Designing a minibinder for pyridoxal phosphate homeostasis protein

How does a binder hold a surface where small hydrophobic side chains lie among glutamates and exposed loop backbone? Covering nonpolar atoms is generally favorable, but polar groups that give up their water need new partners. This site on the pyridoxal phosphate homeostasis protein from Actinomycetota poses that problem.

The target sequence, possibly one domain of the protein: MTLDEQSDSITERVVEVQARVDSSTLASGRTLGSVKLIAATKTVPVANILTAIKAGITDLGENRAQELATKAPEVAAHSEVHWHFIGSLQRNKVKVLAPWVTLWHSIDRIELGETIARFAPKARVLIEVNVAAEPNKSGCQVTEAPSLVDALRDQGLAVAGLMAIPPPRSNESDPIRHFAALRILAESLDLTELSMGMTDDYELAISEGATMVRVGRGLFGDRPPGHPLRR

The starting design, an 83-residue minibinder: SEELERQLERLRELLRMVIKMILEVSEQIQERLRELRELSGGGNRRRRRRIRREIRMLQAMKAILYLIYYPLKKAYDEVEDEL

All structures and effects on binding here are computed predictions, not measurements. The binder meets the target with two helices. Each mutant is built on and compared with the baseline, the best design so far, and every change is in the binder.

Mutant 1. R34E alters a helix 1 arginine that grazes target His78 and Glu80, and Y70Q replaces a helix 2 tyrosine lying against target Ala19, Arg20 and Ser23. Computed binding goes down sharply, and the starting design stays. No reliable pose emerges. Repulsion between the new glutamate and target Glu80 is plausible, but the two changes cannot be separated.

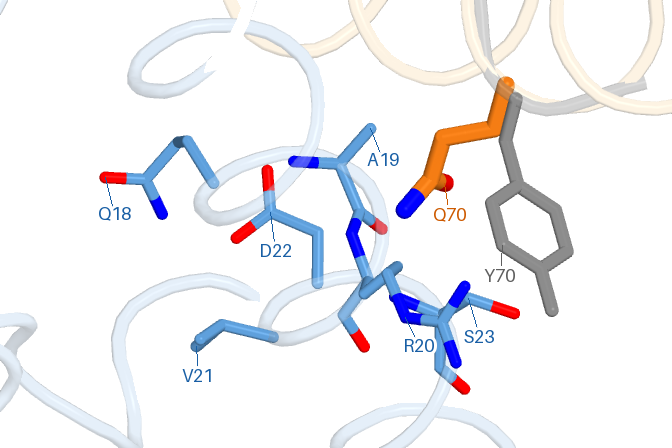
Y70Q laid onto the earlier pose near target Ala19, Arg20 and Ser23, with the old side chain gray, the new one orange and target residues blue. Each close-up shows one of several predicted models, with close polar atoms joined by dashes; the discussion ignores those that don't recur across predictions.

Mutant 2. Q30R and R37K both fall on helix 1. Binder Gln30 touches target Ser79 and hydrogen-bonds to the Glu80 backbone, while binder Arg37 forms a salt bridge with that glutamate. The pair comes out far behind in the prediction and is dropped. The binder cannot be placed with confidence, suggesting that positive charge alone does not satisfy this loop.

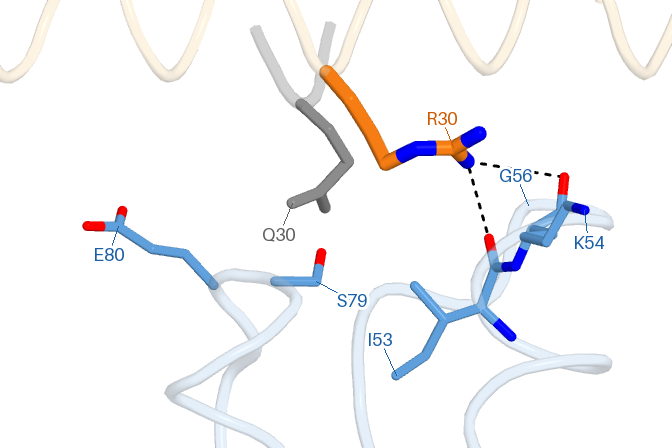
Q30R beside target Ile53, Ser79 and Glu80.

Mutant 3. L33W enlarges a helix 1 leucine resting on target Glu80, and K73I replaces a helix 2 lysine touching target Glu16. Predicted affinity decreases greatly, so neither is kept. Without a dependable pose, crowding by tryptophan and loss of a complementary charge remain guesses.

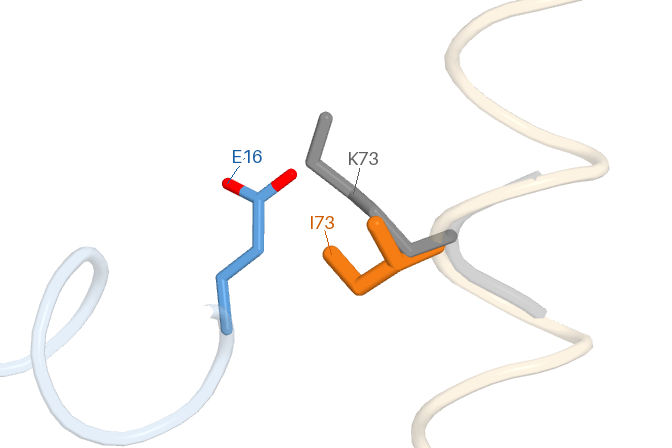
K73I laid onto the earlier pose beside target Glu16.

Mutant 4. R34F replaces the arginine that skims target His78 and Glu80, and Y70S removes the ring lying over target Ala19, Arg20 and Ser23. Computed binding goes up, and both changes enter the baseline. Binder Phe34 settles against target His78 and Ser79, and binder Ser70 hydrogen-bonds to target Ser23, though binder Lys73 loses its packing against target Glu16. The aromatic contact, the hydrogen bond or both may supply the gain.

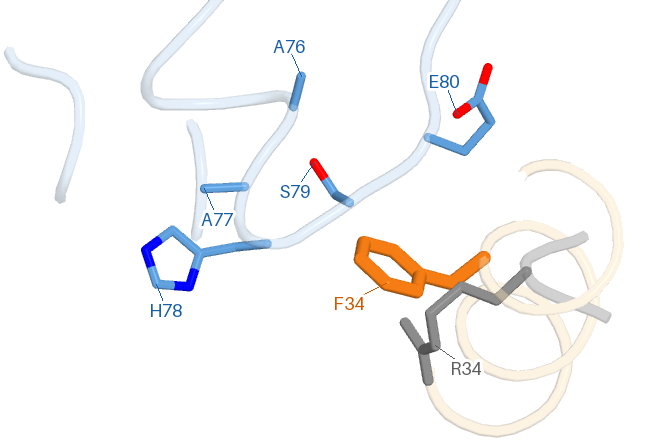
R34F beside target His78, Ser79 and Glu80.

Mutant 5. R37H replaces the arginine that pairs with target Glu80 and now also bonds to the Ala76 backbone. A63F enlarges a helix 2 alanine just within reach of target Leu32. Together they are predicted to destabilize the complex severely and are discarded. Binder Phe63 contacts target Asp22, Ser23, Leu26 and Leu32, but the pose shifts, and binder Gln30, Leu33 and His37 lose much of their hold around target Glu80. The new bulk may displace the binder just as an anchor weakens.

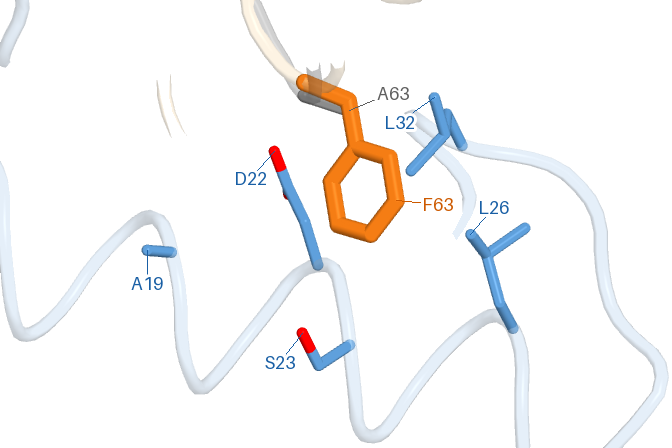
A63F near target Asp22, Ser23, Leu26 and Leu32, with the old binder laid onto the new pose.

Mutant 6. R12S and I19E alter helix 1, where Arg12 meets target Pro228 and Ile19 lies against target Val15 and Leu229. Predicted affinity decreases steeply, leaving the baseline unchanged. There is no trustworthy pose, but forcing a carboxylate among hydrophobic neighbors is a likely cost.

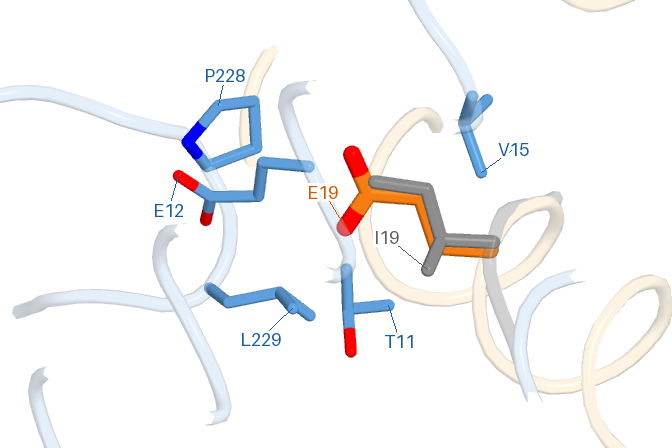
I19E laid onto the earlier pose near target Val15 and Leu229.

Mutant 7. R12H changes the arginine against target Pro228, and L67T shortens a helix 2 leucine against target Leu32. This mutant comes out behind in the prediction and is set aside. Binder His12 bonds to the target Pro228 backbone and touches Arg231, while binder Thr67 scarcely reaches target Leu32. The lost hydrophobic contact may outweigh the additions.

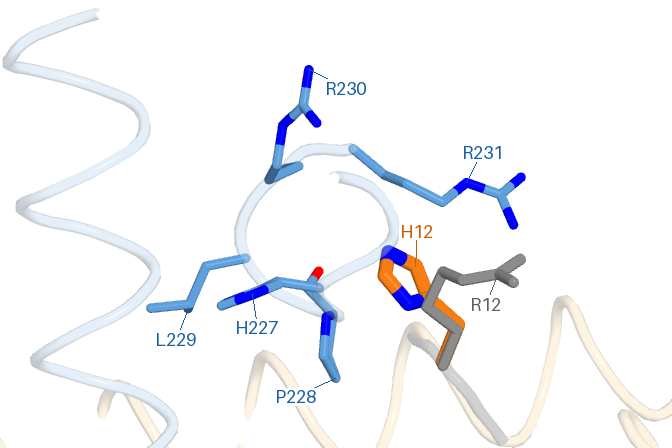
R12H beside target Pro228 and Arg231.

Mutant 8. Q30H replaces the glutamine that touches target Ile53 and Ser79 and bonds to the Glu80 backbone. K73R swaps the lysine salt-bridged to target Glu16. Computed binding goes far down, and the baseline stands. Binder Arg73 keeps the bridge, but His30 bonds instead to the backbone of target Ile53 and Ile57. The pose shifts, and binder Lys62 loses its bond to target Gly56. Histidine's different geometry may be pulling the helices out of place.

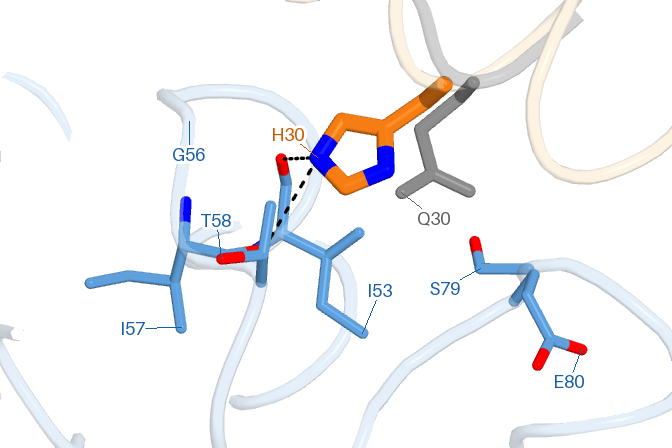
Q30H among target Ile53, Ile57, Ser79 and Glu80.

Mutant 9. K62R alone changes the helix 2 lysine that hydrogen-bonds to the target Gly56 backbone. It is predicted to stabilize the complex and is carried forward. Binder Arg62 lies against Gly56 without that bond, and binder Leu67 gains contact with target Leu26. The broad guanidinium group may cover the exposed loop better and help seat the helix.

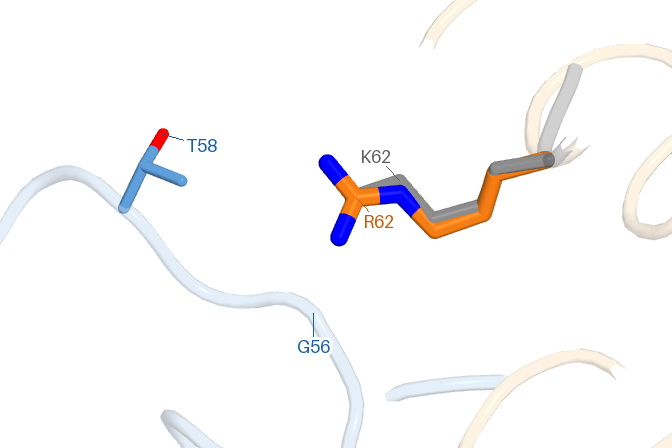
K62R beside target Gly56 and Thr58.

Mutant 10. R37Y replaces the arginine that engages target Glu80 and the Ala76 backbone. Predicted affinity decreases, so arginine stays. Binder Tyr37 still leans on Glu80 but makes neither the salt bridge nor the backbone bond, suggesting that these polar interactions matter beyond simple coverage.

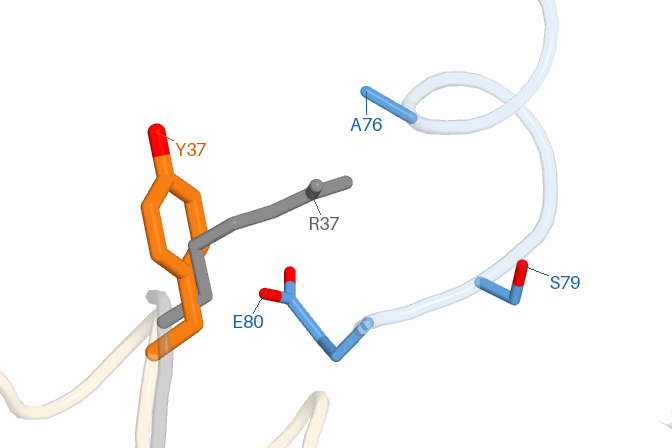
R37Y near target Ala76, Ser79 and Glu80.

Mutant 11. R12G removes a side chain now only brushing target Pro228, and F34N replaces the ring against target His78 and Ser79. Computed binding goes down, and neither is retained. Binder Gly12 has no lasting contact, Asn34 only grazes target Glu80, and binder Arg37 loses its bond to target Ala76. Lost ring packing and glycine's poor helix propensity could both contribute.

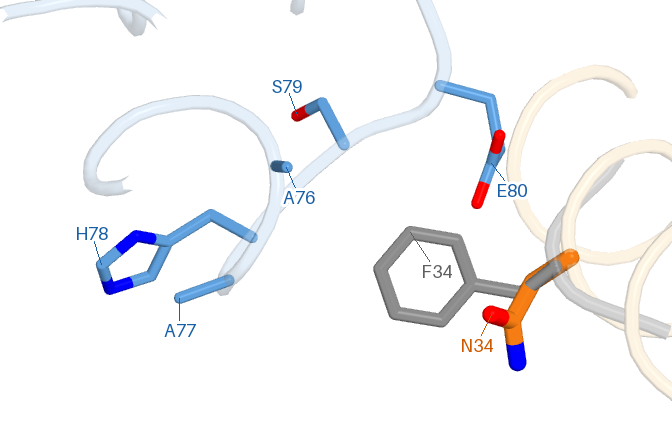
F34N near target His78, Ser79 and Glu80.

Mutant 12. R62A trims the arginine covering target Gly56. It comes out behind in the prediction, and the baseline keeps Arg62. Alanine makes no consistent contact, and binder Tyr66 loses its hydrogen bond to the target Ala55 backbone. Reaching this loop appears to take a long side chain.

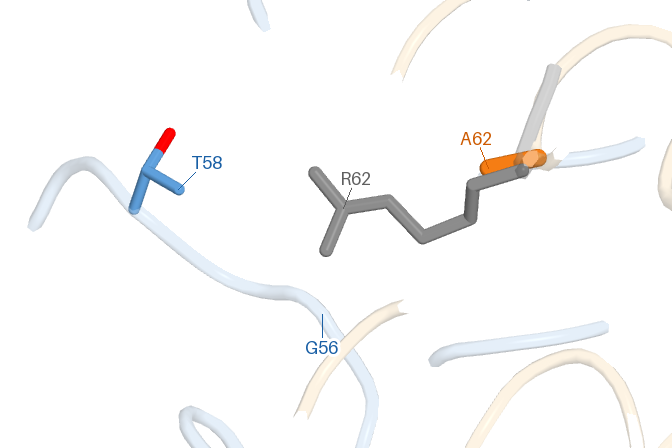
R62A near target Gly56 and Thr58.

Mutant 13. I19N changes the isoleucine against target Val15 and Leu229, while F34L changes the ring against target His78 and Ser79. The combination is predicted to destabilize the complex greatly and goes no further. Of those partners, binder Asn19 keeps only Val15 and binder Leu34 only Ser79, although binder Arg37 gains a bond to the Ser79 backbone. Reduced nonpolar packing at either position could explain the drop.

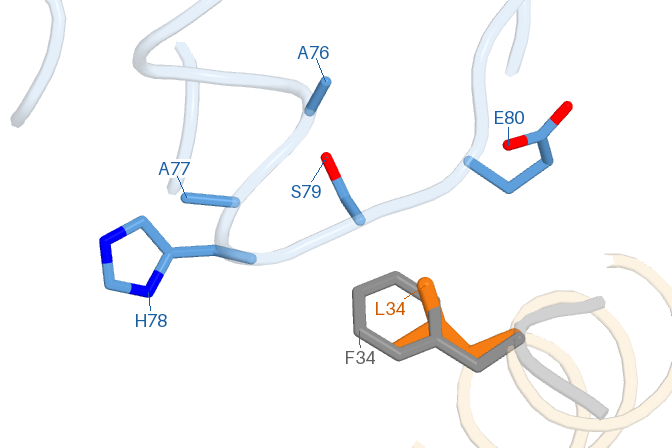
F34L near target His78 and Ser79.

Mutant 14. R12W replaces the arginine lightly touching target Pro228. Y66W enlarges a helix 2 tyrosine that covers target Val15, Gln18 and Ala19 and bonds to the Ala55 backbone. Predicted affinity decreases sharply, and both are dropped. Binder Trp12 spreads over target Pro228, Leu229 and Arg230, but binder Trp66 retains only Gln18. The indole may be too bulky to sit along this target helix.

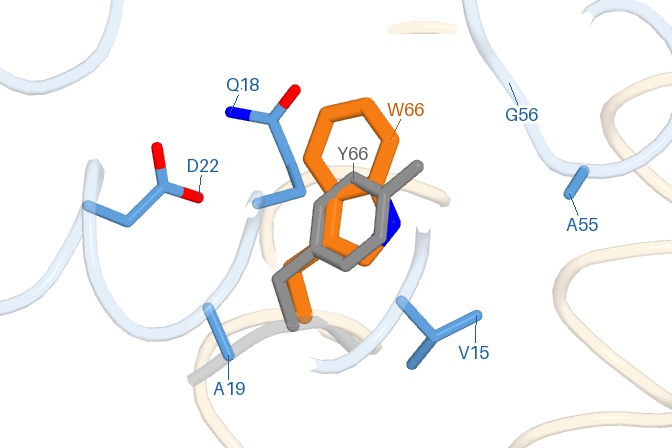
Y66W near target Val15, Gln18, Ala19 and Ala55.

Mutant 15. L33I exchanges the leucine on target Glu80 for its isomer. Computed binding goes down, so leucine remains. Binder Ile33 still touches Glu80, but binder Gln30 loses contact with target Ser79, and binder Arg37 loses its bond to target Ala76. Branching nearer the backbone may disturb these neighbors.

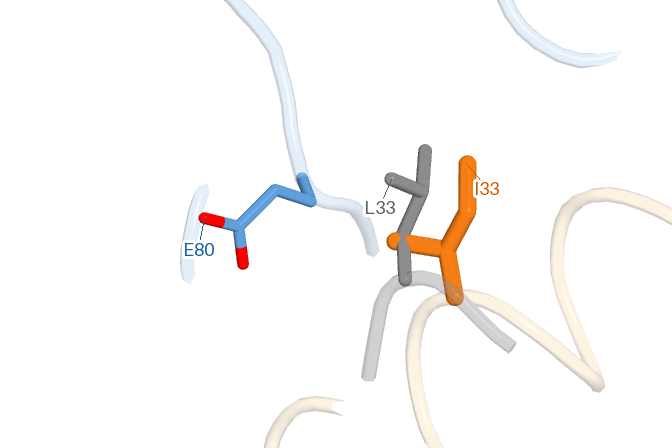
L33I beside target Glu80.

Mutant 16. L23T changes a helix 1 leucine against target Thr11 and Ala55. Y66L replaces the tyrosine covering target Val15, Gln18 and Ala19 and bonded to the Ala55 backbone. This mutant comes out ahead in the prediction and becomes the baseline. Binder Leu66 keeps the packing without the bond, while Thr23 only skims target Thr11 and Lys54. Binder Arg37 gains a bond to the target Ser79 backbone and binder Tyr69 reaches target Ala19, though binder Leu67 leaves target Leu26. Smaller side chains may let the helices settle better, but neither change can be credited alone.

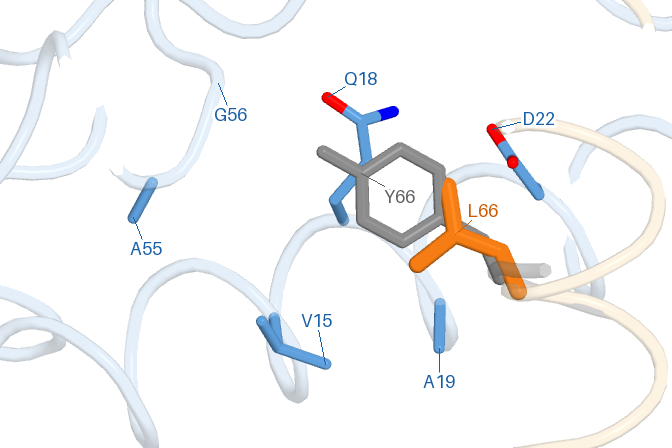
Y66L near target Val15, Gln18 and Ala19.

The best design overall is mutant 16, which carries L23T, R34F, K62R, Y66L and Y70S. Its predicted affinity is far above that of the start, and its interface is modelled with confidence.

The final sequence: SEELERQLERLRELLRMVIKMITEVSEQIQERLFELRELSGGGNRRRRRRIRREIRMLQAMRAILLLIYSPLKKAYDEVEDEL

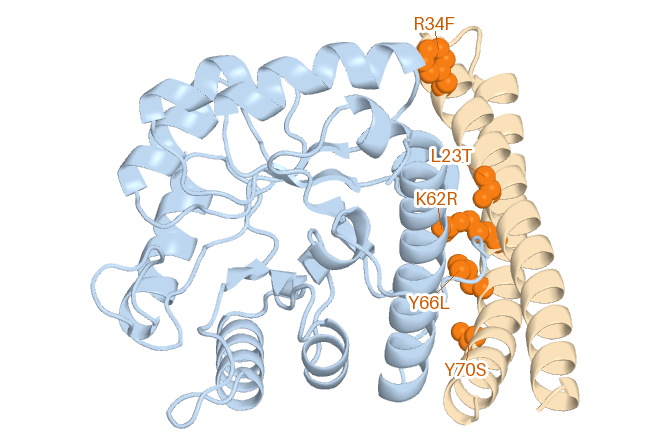
The final complex, with the target pale blue, the binder pale orange and side chains that differ from the start as orange spheres.

On helix 1, the predictions favor a close fit to the target stretch from Ala76 to Glu80. Binder Gln30 offers an amide to the backbone, Leu33 and Phe34 supply nonpolar packing, and Arg37 combines backbone hydrogen bonds with a salt bridge. Binder Ile19 and Ile22 give hydrophobic cover to target Val15.

On helix 2, they favor a long Arg62 reaching the target backbone around Ala55 and Gly56, a compact Leu66 with Tyr69 over target Val15 and Ala19, and a hydrophobic Leu67 against target Leu32. Binder Ser70 offers a hydroxyl to target Ser23, and binder Lys73 a positive charge to target Glu16. Single changes support Leu33, Arg37 and Arg62 directly; the other preferences rest on paired changes or modelled contacts.

The predictions disfavor losing arginine at binder position 37, isoleucine at 33 and truncation at 62. Less certainly, they disfavor polar residues at 19 or 67, replacements for Gln30 or Phe34, and extra bulk at 63 or 66. New contacts, including those with the target's C-terminal tail, do not rescue mutants that disturb the central interface.